A binder for this site on a DUF2789 domain-containing protein from Pseudomonadota faces a mixed chemical problem. Its helices and loops intersperse aspartates, glutamates and arginines with alanines, leucines and other nonpolar residues, so covering the hydrophobic surface means accommodating charges of both signs. All structures and binding effects described here are computational predictions, not measurements.

Target sequence: MQNHLRTLPELFAQLGLDETPEEFVRRHAPLAPDVALEEAPFWSDAQKAFLATELARDADWAILIDRLDARLRDAPDLPMH

Starting antibody Fv: VH: QVQLVQSGAEVKKPGSSVKVSCKASGGSFSKHIISWVRQAPGQGLEWMGWILPLVDETNYAQKFQGRVIITADESSNTAYMELNSLKSEDTAVYYCAKKHRKFVVVGGYSYRKYEVIWGQGTMVTVSS VL: DIVLTQTPLSLPVSLGDQASISCRSSQSVDDSYGETYLHWYLQKPGQSPKLLIYKASNRASGVPDRFSGSGSGTDFTLKISRVEAEDLGVYFCSQDLPNSPITFGAGTKLELK

This is the structural model for those sequences.
């Protein structure tokens, strides 16, 4: 069980990115509506695999990946209920 | 349209093994957790384990650790569950289930959509 | 393992009644981010389970709006505002909190009086 919340900078470290989430979003937004985040052309193959795996696990990293996705599309995340 | 089609019913003797297949049609299954769940006659549901085929990662329920082997073949979009050293209490319907989460953008908002598709079930009867 | 306790185990109804089913977990099924890993399934006789409600309160695709789910932490409720014949069957709650074994409640049989 995790004892702390993960952060977007920690996700970026896992992806091997050395820019801030703000810089990354500025460079790559908007993400086209028909492109899944984990399939975007700016990822390496290793980055795509990490993203797909963590989304499938539906755990700590999945929520942060969704937050990045929402920011790249300028689309506020709606509550599930 | 995604469907999971399982192999047919089996009658087995105690001490033998069974291997049940679960074929996904209508899409790739490698990026999704595939779970195996069983239901003894008149009983509830019991999770046995899952596989994430993309990275060949498995997770087994403690009760079945050492007796169950879950595998996947990406070329045929088929998952397998093998249960060894069968006993009469292993008589059950065995289901595969595919979990699919999706991030959807509609009308300038985003949300998560969650789907679980179940196979039709495979009856395994263990009798002497 | 996280134990899910459903009440009642049998719920006799007349068509058109409101029905309410409870699921209580032995520990919280919320994660640190506030996501709730509690789901509801309906299993009709001779059929596979079908996802009805996911993450406590979200209706699965094709599920009528007479079904609603609520709750967080350890106490969850499934409600049917007007029971129809196609709603009869056994309702299971299930949890899949990450890094824990997946578990199911024992089921609630919704049946005609």
């Amino acid at each position: 069980m995790q004892n702390h919340l993960r952060t977007l900078p920690e996700l970026f470290a896992q992806l091997g990115l050395d820019e801030t989430p703000e810089e990354f979003v500025r460079r790559h937004a908007p993400l086209a509506p028909d492109v899944a985040l984990e399939e975007a052309p700016f990822w390496s193959d290793a980055q795509k695999a990490f993203l797909a795996t963590e989304l499938a696990r539906d755990a700590d990293w999945a929520i942060l990946i969704d937050r990045l996705d929402a920011r790249l599309r300028d689309a506020p995340d709606l509550p599930m209920h | 349209q995604v469907q999971l089609v399982q192999s047919g019913a089996e009658v087995k003797k105690p001490g033998s093994s069974v291997k049940v297949s679960c074929k996904a049609s209508g899409g790739s299954f490698s990026k999704h957790i595939i779970s195996w769940v069983r239901q003894a006659p008149g009983q509830g549901l019991e999770w046995m384990g899952w596989i994430l085929p993309l990275v060949d990662e498995t997770n087994y329920a403690q009760k079945f650790q050492g007796r169950v082997i879950i595998t996947a073949d990406e070329s045929s979009n088929t998952a397998y569950m093998e249960l060894n050293s069968l006993k009469s209490e292993d008589t059950a319907v065995y289901y595969c289930a595919k979990k699919h989460r999706k991030f959807v953008v509609v009308g300038g908002y985003s949300y998560r959509k969650y789907e679980v598709i179940w196979g039709q079930g495979t009856m395994v009867t263990v009798s002497s | 393992d996280i134990v899910l306790t459903q009440t009642p185990l049998s719920l006799p109804v007349s068509l058109g009644d409101q029905a309410s089913i409870s699921c209580r977990s032995s520990q919280s099924v919320d994660d640190s981010y506030g996501e709730t890993y509690l789901h509801w399934y309906l299993q009709k006789p001779g059929q596979s389970p079908k996802l009805l409600i996911y993450k406590a309160s979200n209706r699965a695709s094709g599920v009528p709006d007479r079904f609603s789910g609520s709750g967080s932490g350890t106490d969850f409720t499934l409600k049917i505002s007007r029971v129809e014949a196609e709603d009869l069957g056994v309702y299971f709650c299930s949890q899949d909190l990450p890094n824990s074994p997946i578990t199911f409640g024992a089921g609630t049989k919704l049946e005609l009086k």

Numbering runs sequentially along each chain and follows no antibody scheme. Binder residues are marked heavy or light, and all others belong to the target. Each step is made from, and compared with, the best design so far, called the parent.

In step 1, light Y33K/K55R, the predicted interaction with the target suffers severely. In the parent, light Y33 in CDR-L1 lies against target L5, D60 and I63 and hydrogen-bonds to the R6 backbone, while light K55 in CDR-L2 pairs with D58 and touches M80. The variant cannot be placed reliably. Losing the broad aromatic surface is a plausible cause, although either substitution could contribute.

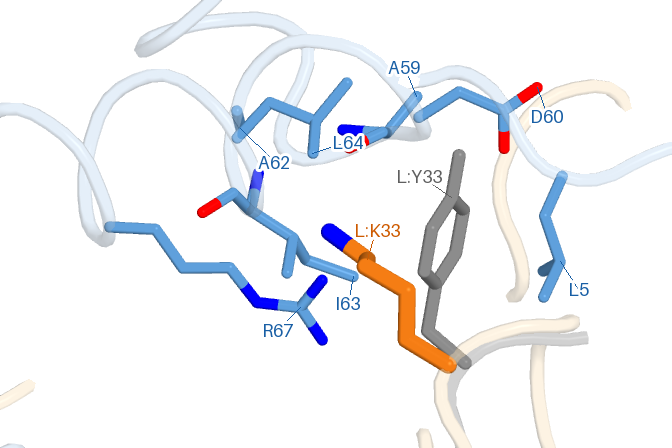
Light Y33K laid onto the parent's pose, with the old side chain gray, the new one orange, and target residues including L5, D60 and I63 blue. The close-ups each come from a single predicted structure, whose polar contacts are dashed; some don't hold up in repeat predictions, and the text doesn't count them.

In step 2, predicted binding after heavy F103Y and light E35Q/Y37N is reduced. Heavy F103 in CDR-H3 rests on target D66, D69 and A70; in a shifted pose, the tyrosine meets A36 and hydrogen-bonds to D69 and R73. Light Q35 still touches I63, but the shorter light N37 loses the hydrogen bond to the D58 backbone, and light K55 loses its salt bridge. These losses may outweigh the gains, which include heavy K99 pairing with D58.

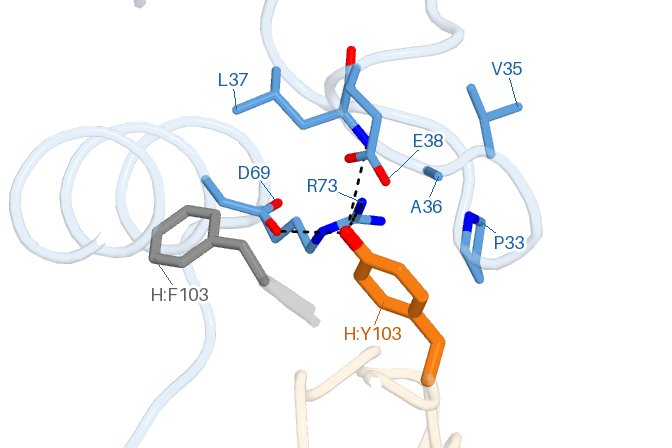
Heavy F103Y near target A36, D69 and R73, with the parent laid onto the new pose.

Step 3, heavy S110M with light N58F, is computed to be unfavorable. Heavy S110 makes main-chain hydrogen bonds with target P76 and L78, and light N58 bonds to the H81 backbone. Their replacements only rest against R73 and H81, respectively, suggesting that nonpolar bulk does not repay the lost bonds.

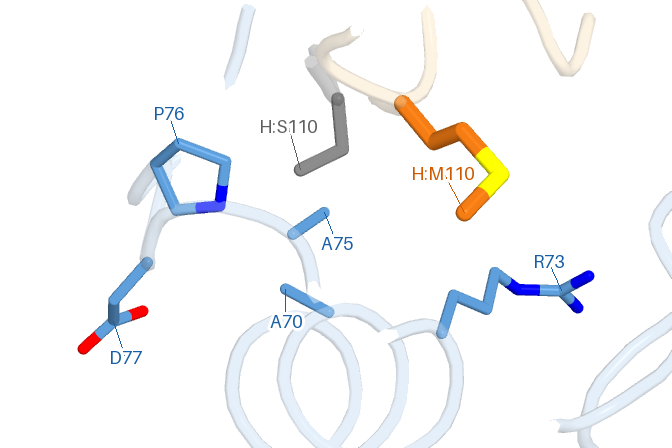
Heavy S110M near target R73, P76 and D77.

In step 4, heavy H32S/Y114L, the modelled interaction benefits, and the variant becomes the parent. Heavy Y114 only grazes target D58, and neither heavy H32 nor the new residues make lasting contact. Elsewhere, heavy L54 replaces heavy L52 against T53, heavy S110 bonds to the P33 backbone, and light Y37 releases D58. The benefit may arise indirectly, through loop shape.

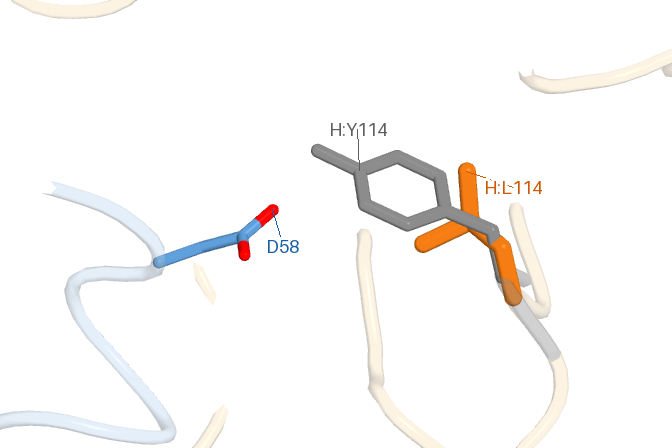
Heavy Y114L near target D58.

In step 5, predicted binding improves after heavy K113E and light E35V, and both are carried forward. Light position 35 touches target I63 before and after, and valine plausibly suits that nonpolar partner better than a carboxylate does. Heavy position 113 has no persistent contact, but its contribution cannot be separated. Heavy I33 and light Y33 also gain contacts with A56 and L64, respectively.

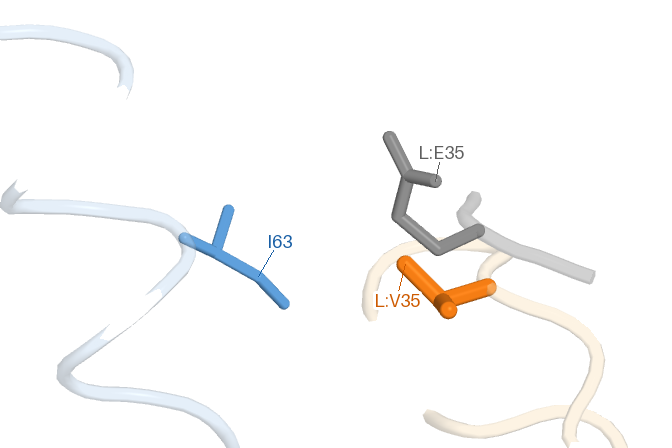
Light E35V beside target I63.

Step 6, heavy V106T with light I102V, has no appreciable predicted effect, and the parent stays. Neither CDR3 position engages the target before or after substitution.

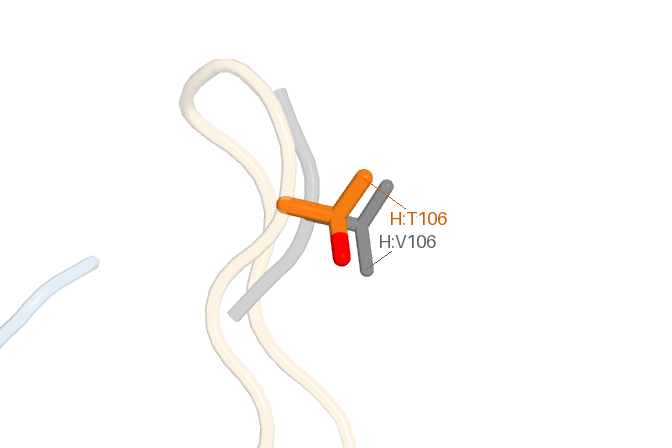
Heavy V106T, with no target residue near enough to draw.

In step 7, heavy R101I/V105D, the computed interaction suffers greatly. Heavy R101 in CDR-H3 forms salt bridges to target D58 and D66 and lies along L55, whereas isoleucine merely touches D58. Heavy D105 loses the valine's contacts with P33 and D34, and the pose shifts. Removing a cation and adding an anion near this acidic surface probably both cost something.

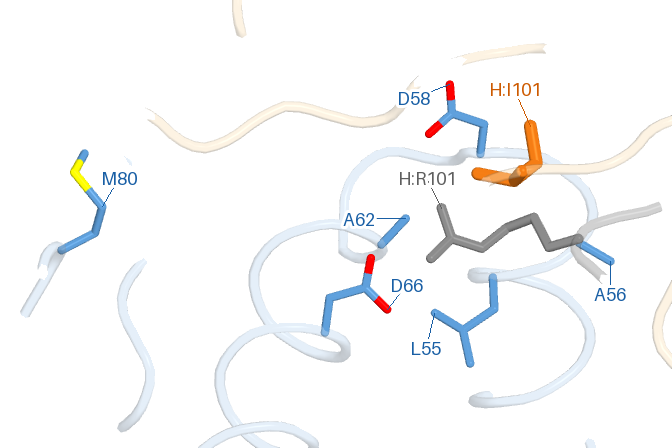
Heavy R101I among target L55, D58 and D66.

In step 8, expected binding after heavy L52Y/Y111V is sharply reduced. In the parent, heavy L52 in CDR-H2 brushes target T53, A56 and R57, and heavy Y111 rests on H81. The variant has no dependable pose, so crowding by the larger tyrosine remains conjecture.

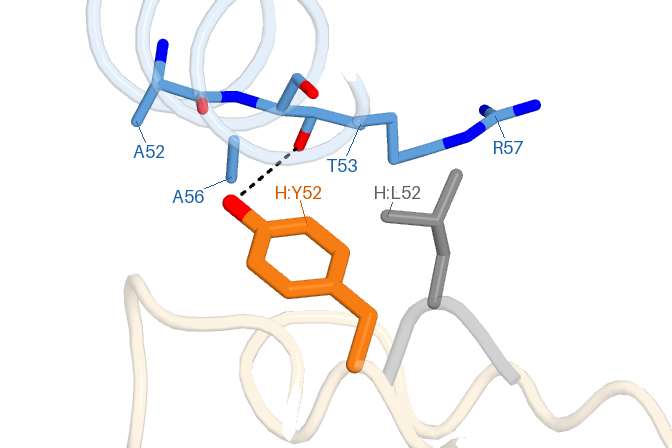
Heavy L52Y near target T53, A56 and R57.

Step 9, heavy Y111H with light D31N/S32G, is predicted to be favorable and supplies the new parent. Direct contacts do not explain this: heavy H111 gives up target H81, light G32 loses the serine's hydrogen bond to N3, and light N31 only skims D60 and I63. Removing a negative charge near D60 may help, as may the bonds gained by heavy R101 and heavy S110 to the L55 and P33 backbones.

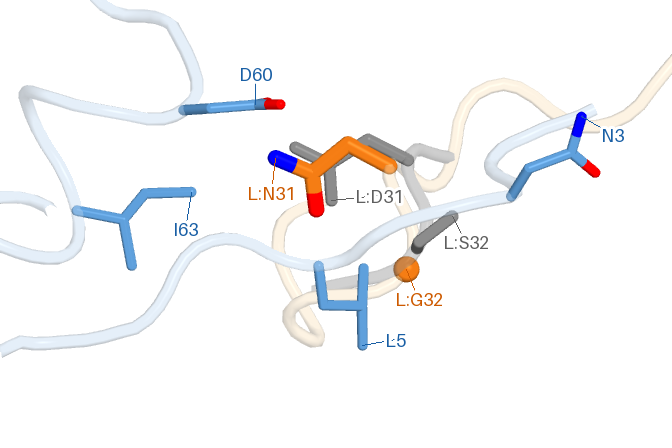
Light D31N/S32G near target N3, L5, D60 and I63.

In step 10, heavy S28G/V106T/Y109R, the predicted interaction is essentially unaffected, and the parent is retained. Heavy Y109 leans on target M80, while arginine only grazes P33, so the tyrosine contact appears dispensable. The other two positions make no stable contact.

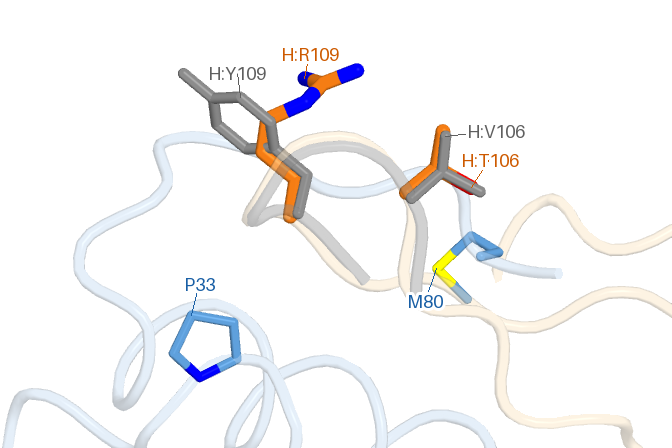
Heavy V106T/Y109R with target P33 and M80.

In step 11, modelled binding after heavy V106T and light S100Y is about the same. Neither original residue engages the target, and the new CDR-L3 tyrosine scarcely reaches Q2, probably burying too little surface to matter.

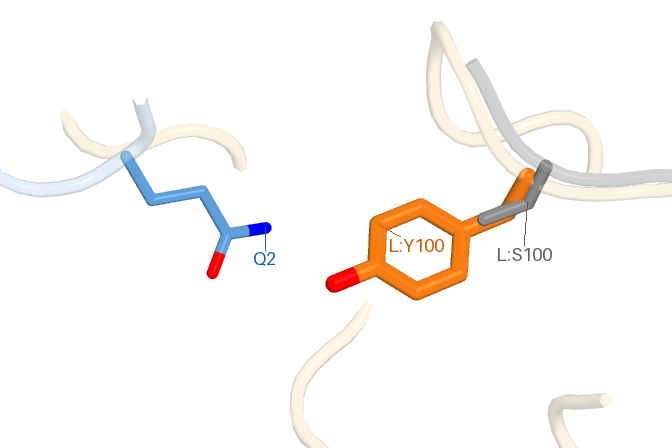
Light S100Y near target Q2.

Step 12, heavy Y109R with light N99G, has little computed effect. Arginine exchanges the contact with target M80 for a salt bridge to D74, while light position 99 stays unengaged. An added ion pair need not help, perhaps because both charges must shed water to form it.

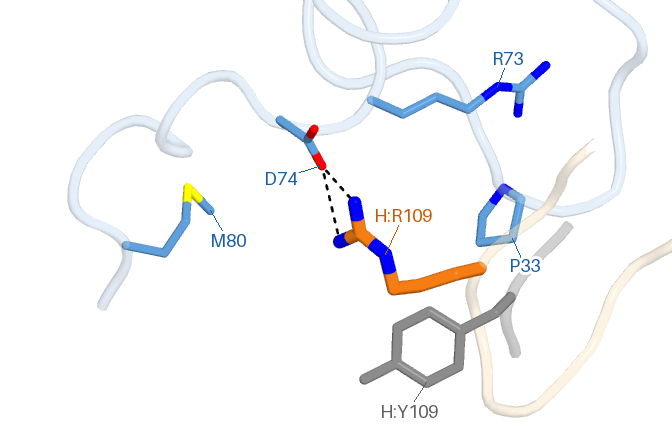
Heavy Y109R near target R73, D74 and M80.

In step 13, heavy S28G with light S100Y, the interaction is predicted to be largely unaffected. This fits the absence of lasting target contacts at either position, before or after.

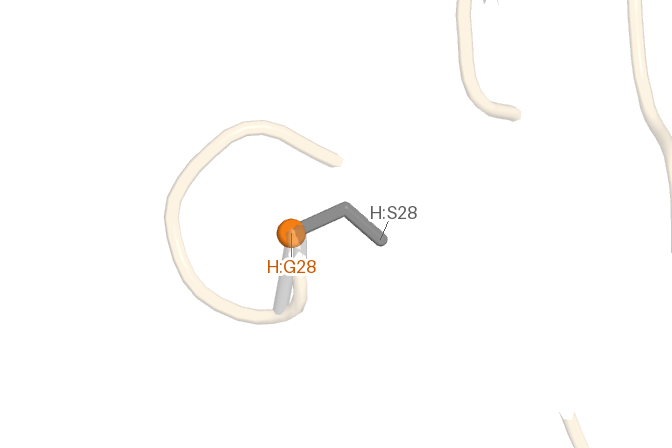
Heavy S28G, with no target residue within drawing range.

In step 14, predicted binding after heavy F103R and light Y37N falls steeply. In this parent, heavy F103 covers target D34, V35, A36 and R73. Arginine keeps A36 and bonds to the P33 backbone, but brings its positive charge close to R73. Light N37 again forfeits the D58 backbone bond, which the parent has regained. Repulsion is a likely contributor, though neither substitution is tested alone.

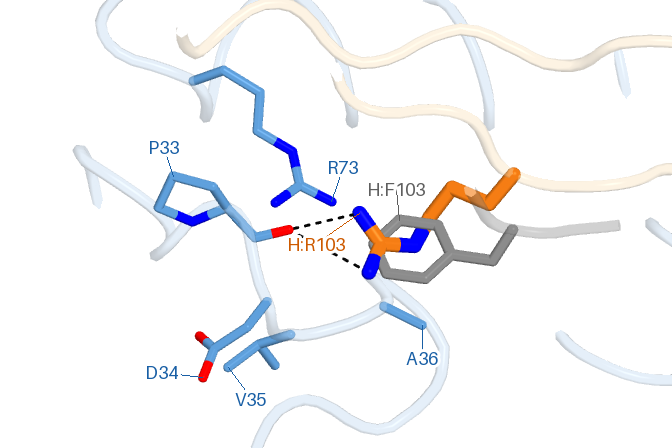
Heavy F103R among target P33, A36 and R73.

Step 15, heavy L54V/V106I with light Y33W, is modelled as unfavorable. Tryptophan keeps the tyrosine's packing partners and extends to target R67, but loses the hydrogen bond to the R6 backbone. The shorter heavy V54 retains T53 but not A52, and heavy I106 stays unengaged. The salt bridge from heavy K31 to E39 and the bond from light Y37 to D58 also disappear, and wider aromatic contact apparently fails to compensate.

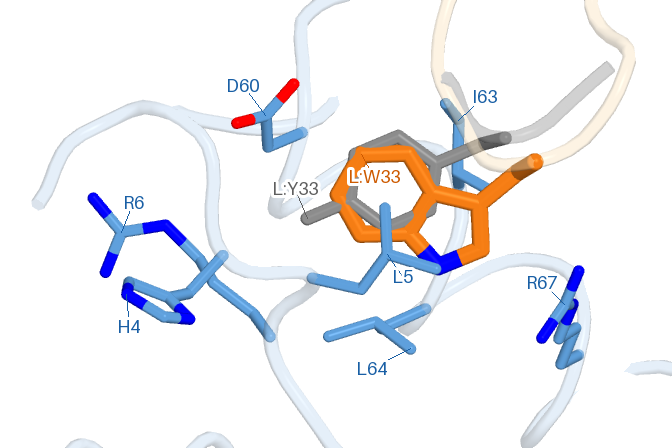
Light Y33W among target L5, R6, D60, I63 and R67.

In step 16, heavy L54I/Y109R, the computed interaction is practically unaffected. Isoleucine preserves the leucine's contacts with target A52 and T53, suggesting that either isomer fits this helical surface. Heavy R109 again leaves M80 and skims P33.

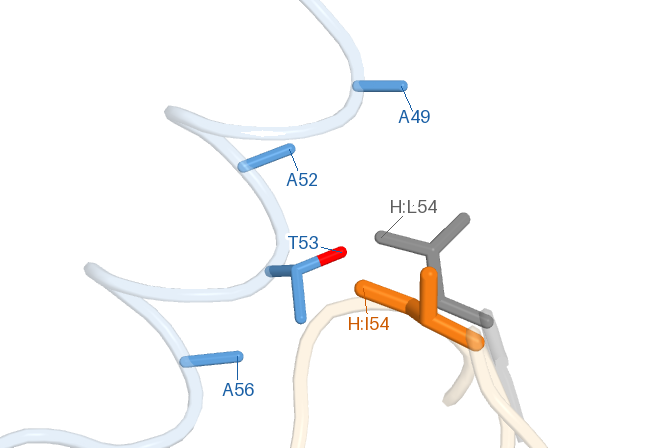
Heavy L54I beside target A52 and T53.

In step 17, expected binding after heavy L52W and light Y33H is greatly reduced. Tryptophan spreads from the leucine's partner, target A56, onto T53 and R57, while heavy V55 loses T53. Histidine keeps L5 and I63 but gives up D60 and the R6 backbone bond. Crowding in CDR-H2 and shorter reach in CDR-L1 are both plausible causes.

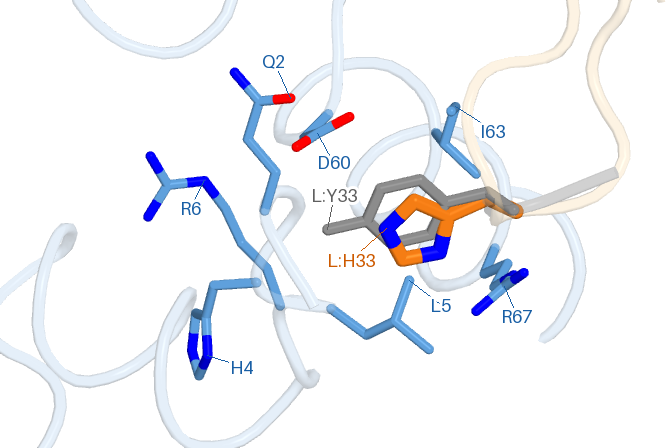
Light Y33H near target L5, R6, D60 and I63.

Step 18, heavy Y109R with light D30V/S100Y, has no clear predicted effect and is not carried forward. Arginine trades target M80 for a glancing contact with P33, and neither light position engages the target.

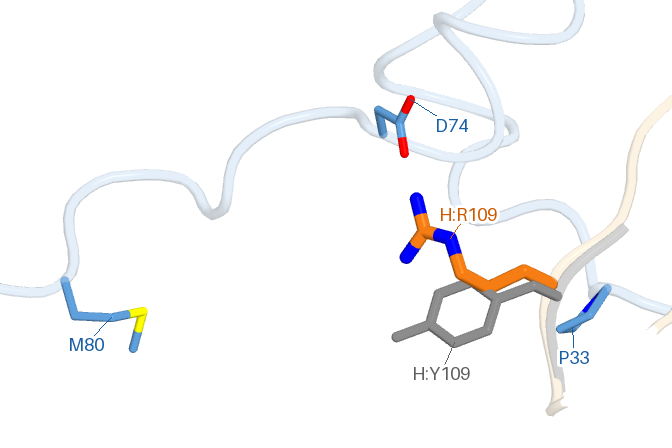
Heavy Y109R with target P33, D74 and M80.

The best design overall comes from step 9 and combines heavy H32S/Y111H/K113E/Y114L with light D31N/S32G/E35V. It is predicted to bind far better than the starting Fv, and its interface is modelled with confidence.

Final sequence: VH: QVQLVQSGAEVKKPGSSVKVSCKASGGSFSKSIISWVRQAPGQGLEWMGWILPLVDETNYAQKFQGRVIITADESSNTAYMELNSLKSEDTAVYYCAKKHRKFVVVGGYSHRELEVIWGQGTMVTVSS VL: DIVLTQTPLSLPVSLGDQASISCRSSQSVDNGYGVTYLHWYLQKPGQSPKLLIYKASNRASGVPDRFSGSGSGTDFTLKISRVEAEDLGVYFCSQDLPNSPITFGAGTKLELK

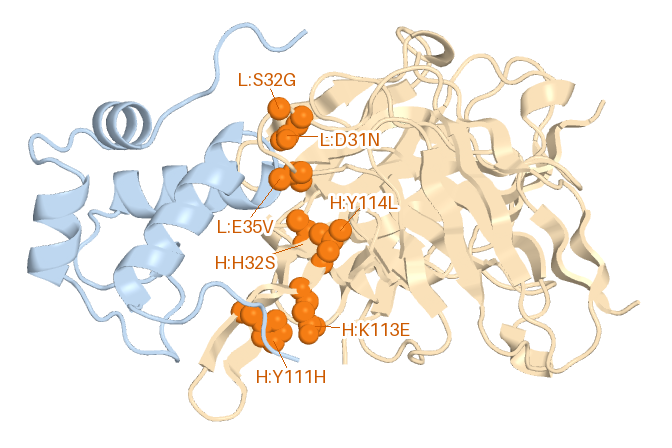
The final complex, with the target pale blue, the binder pale orange, and side chains that differ from the start as orange spheres.

The predictions favor a binder that matches the target's charges locally. Cationic heavy R101 pairs with target D58 and D66, light K55 with D58, heavy R112 with E38 and heavy K31 with E39, while acidic heavy E57 meets R57. The favored aromatics are heavy F103, across D34 to A36 and R73, and light Y33 and light Y37, which bond to the R6 and D58 backbones. Moderately sized aliphatic residues complete the interface, with heavy positions 52, 54 and 55 over target A52, T53 and A56, and light V35 beside light Y33 on I63.

The predictions disfavor variants that replace heavy R101 or those aromatics, put a large ring at heavy position 52, or trade backbone hydrogen bonds for bulk, although each warning rests on combined substitutions. The changes tried at heavy positions 28, 106 and 109 and light position 100 appear to offer little. The predicted gains come from keeping the central charged and aromatic residues while placing mostly smaller side chains around them and removing acidic ones near target D60 and I63.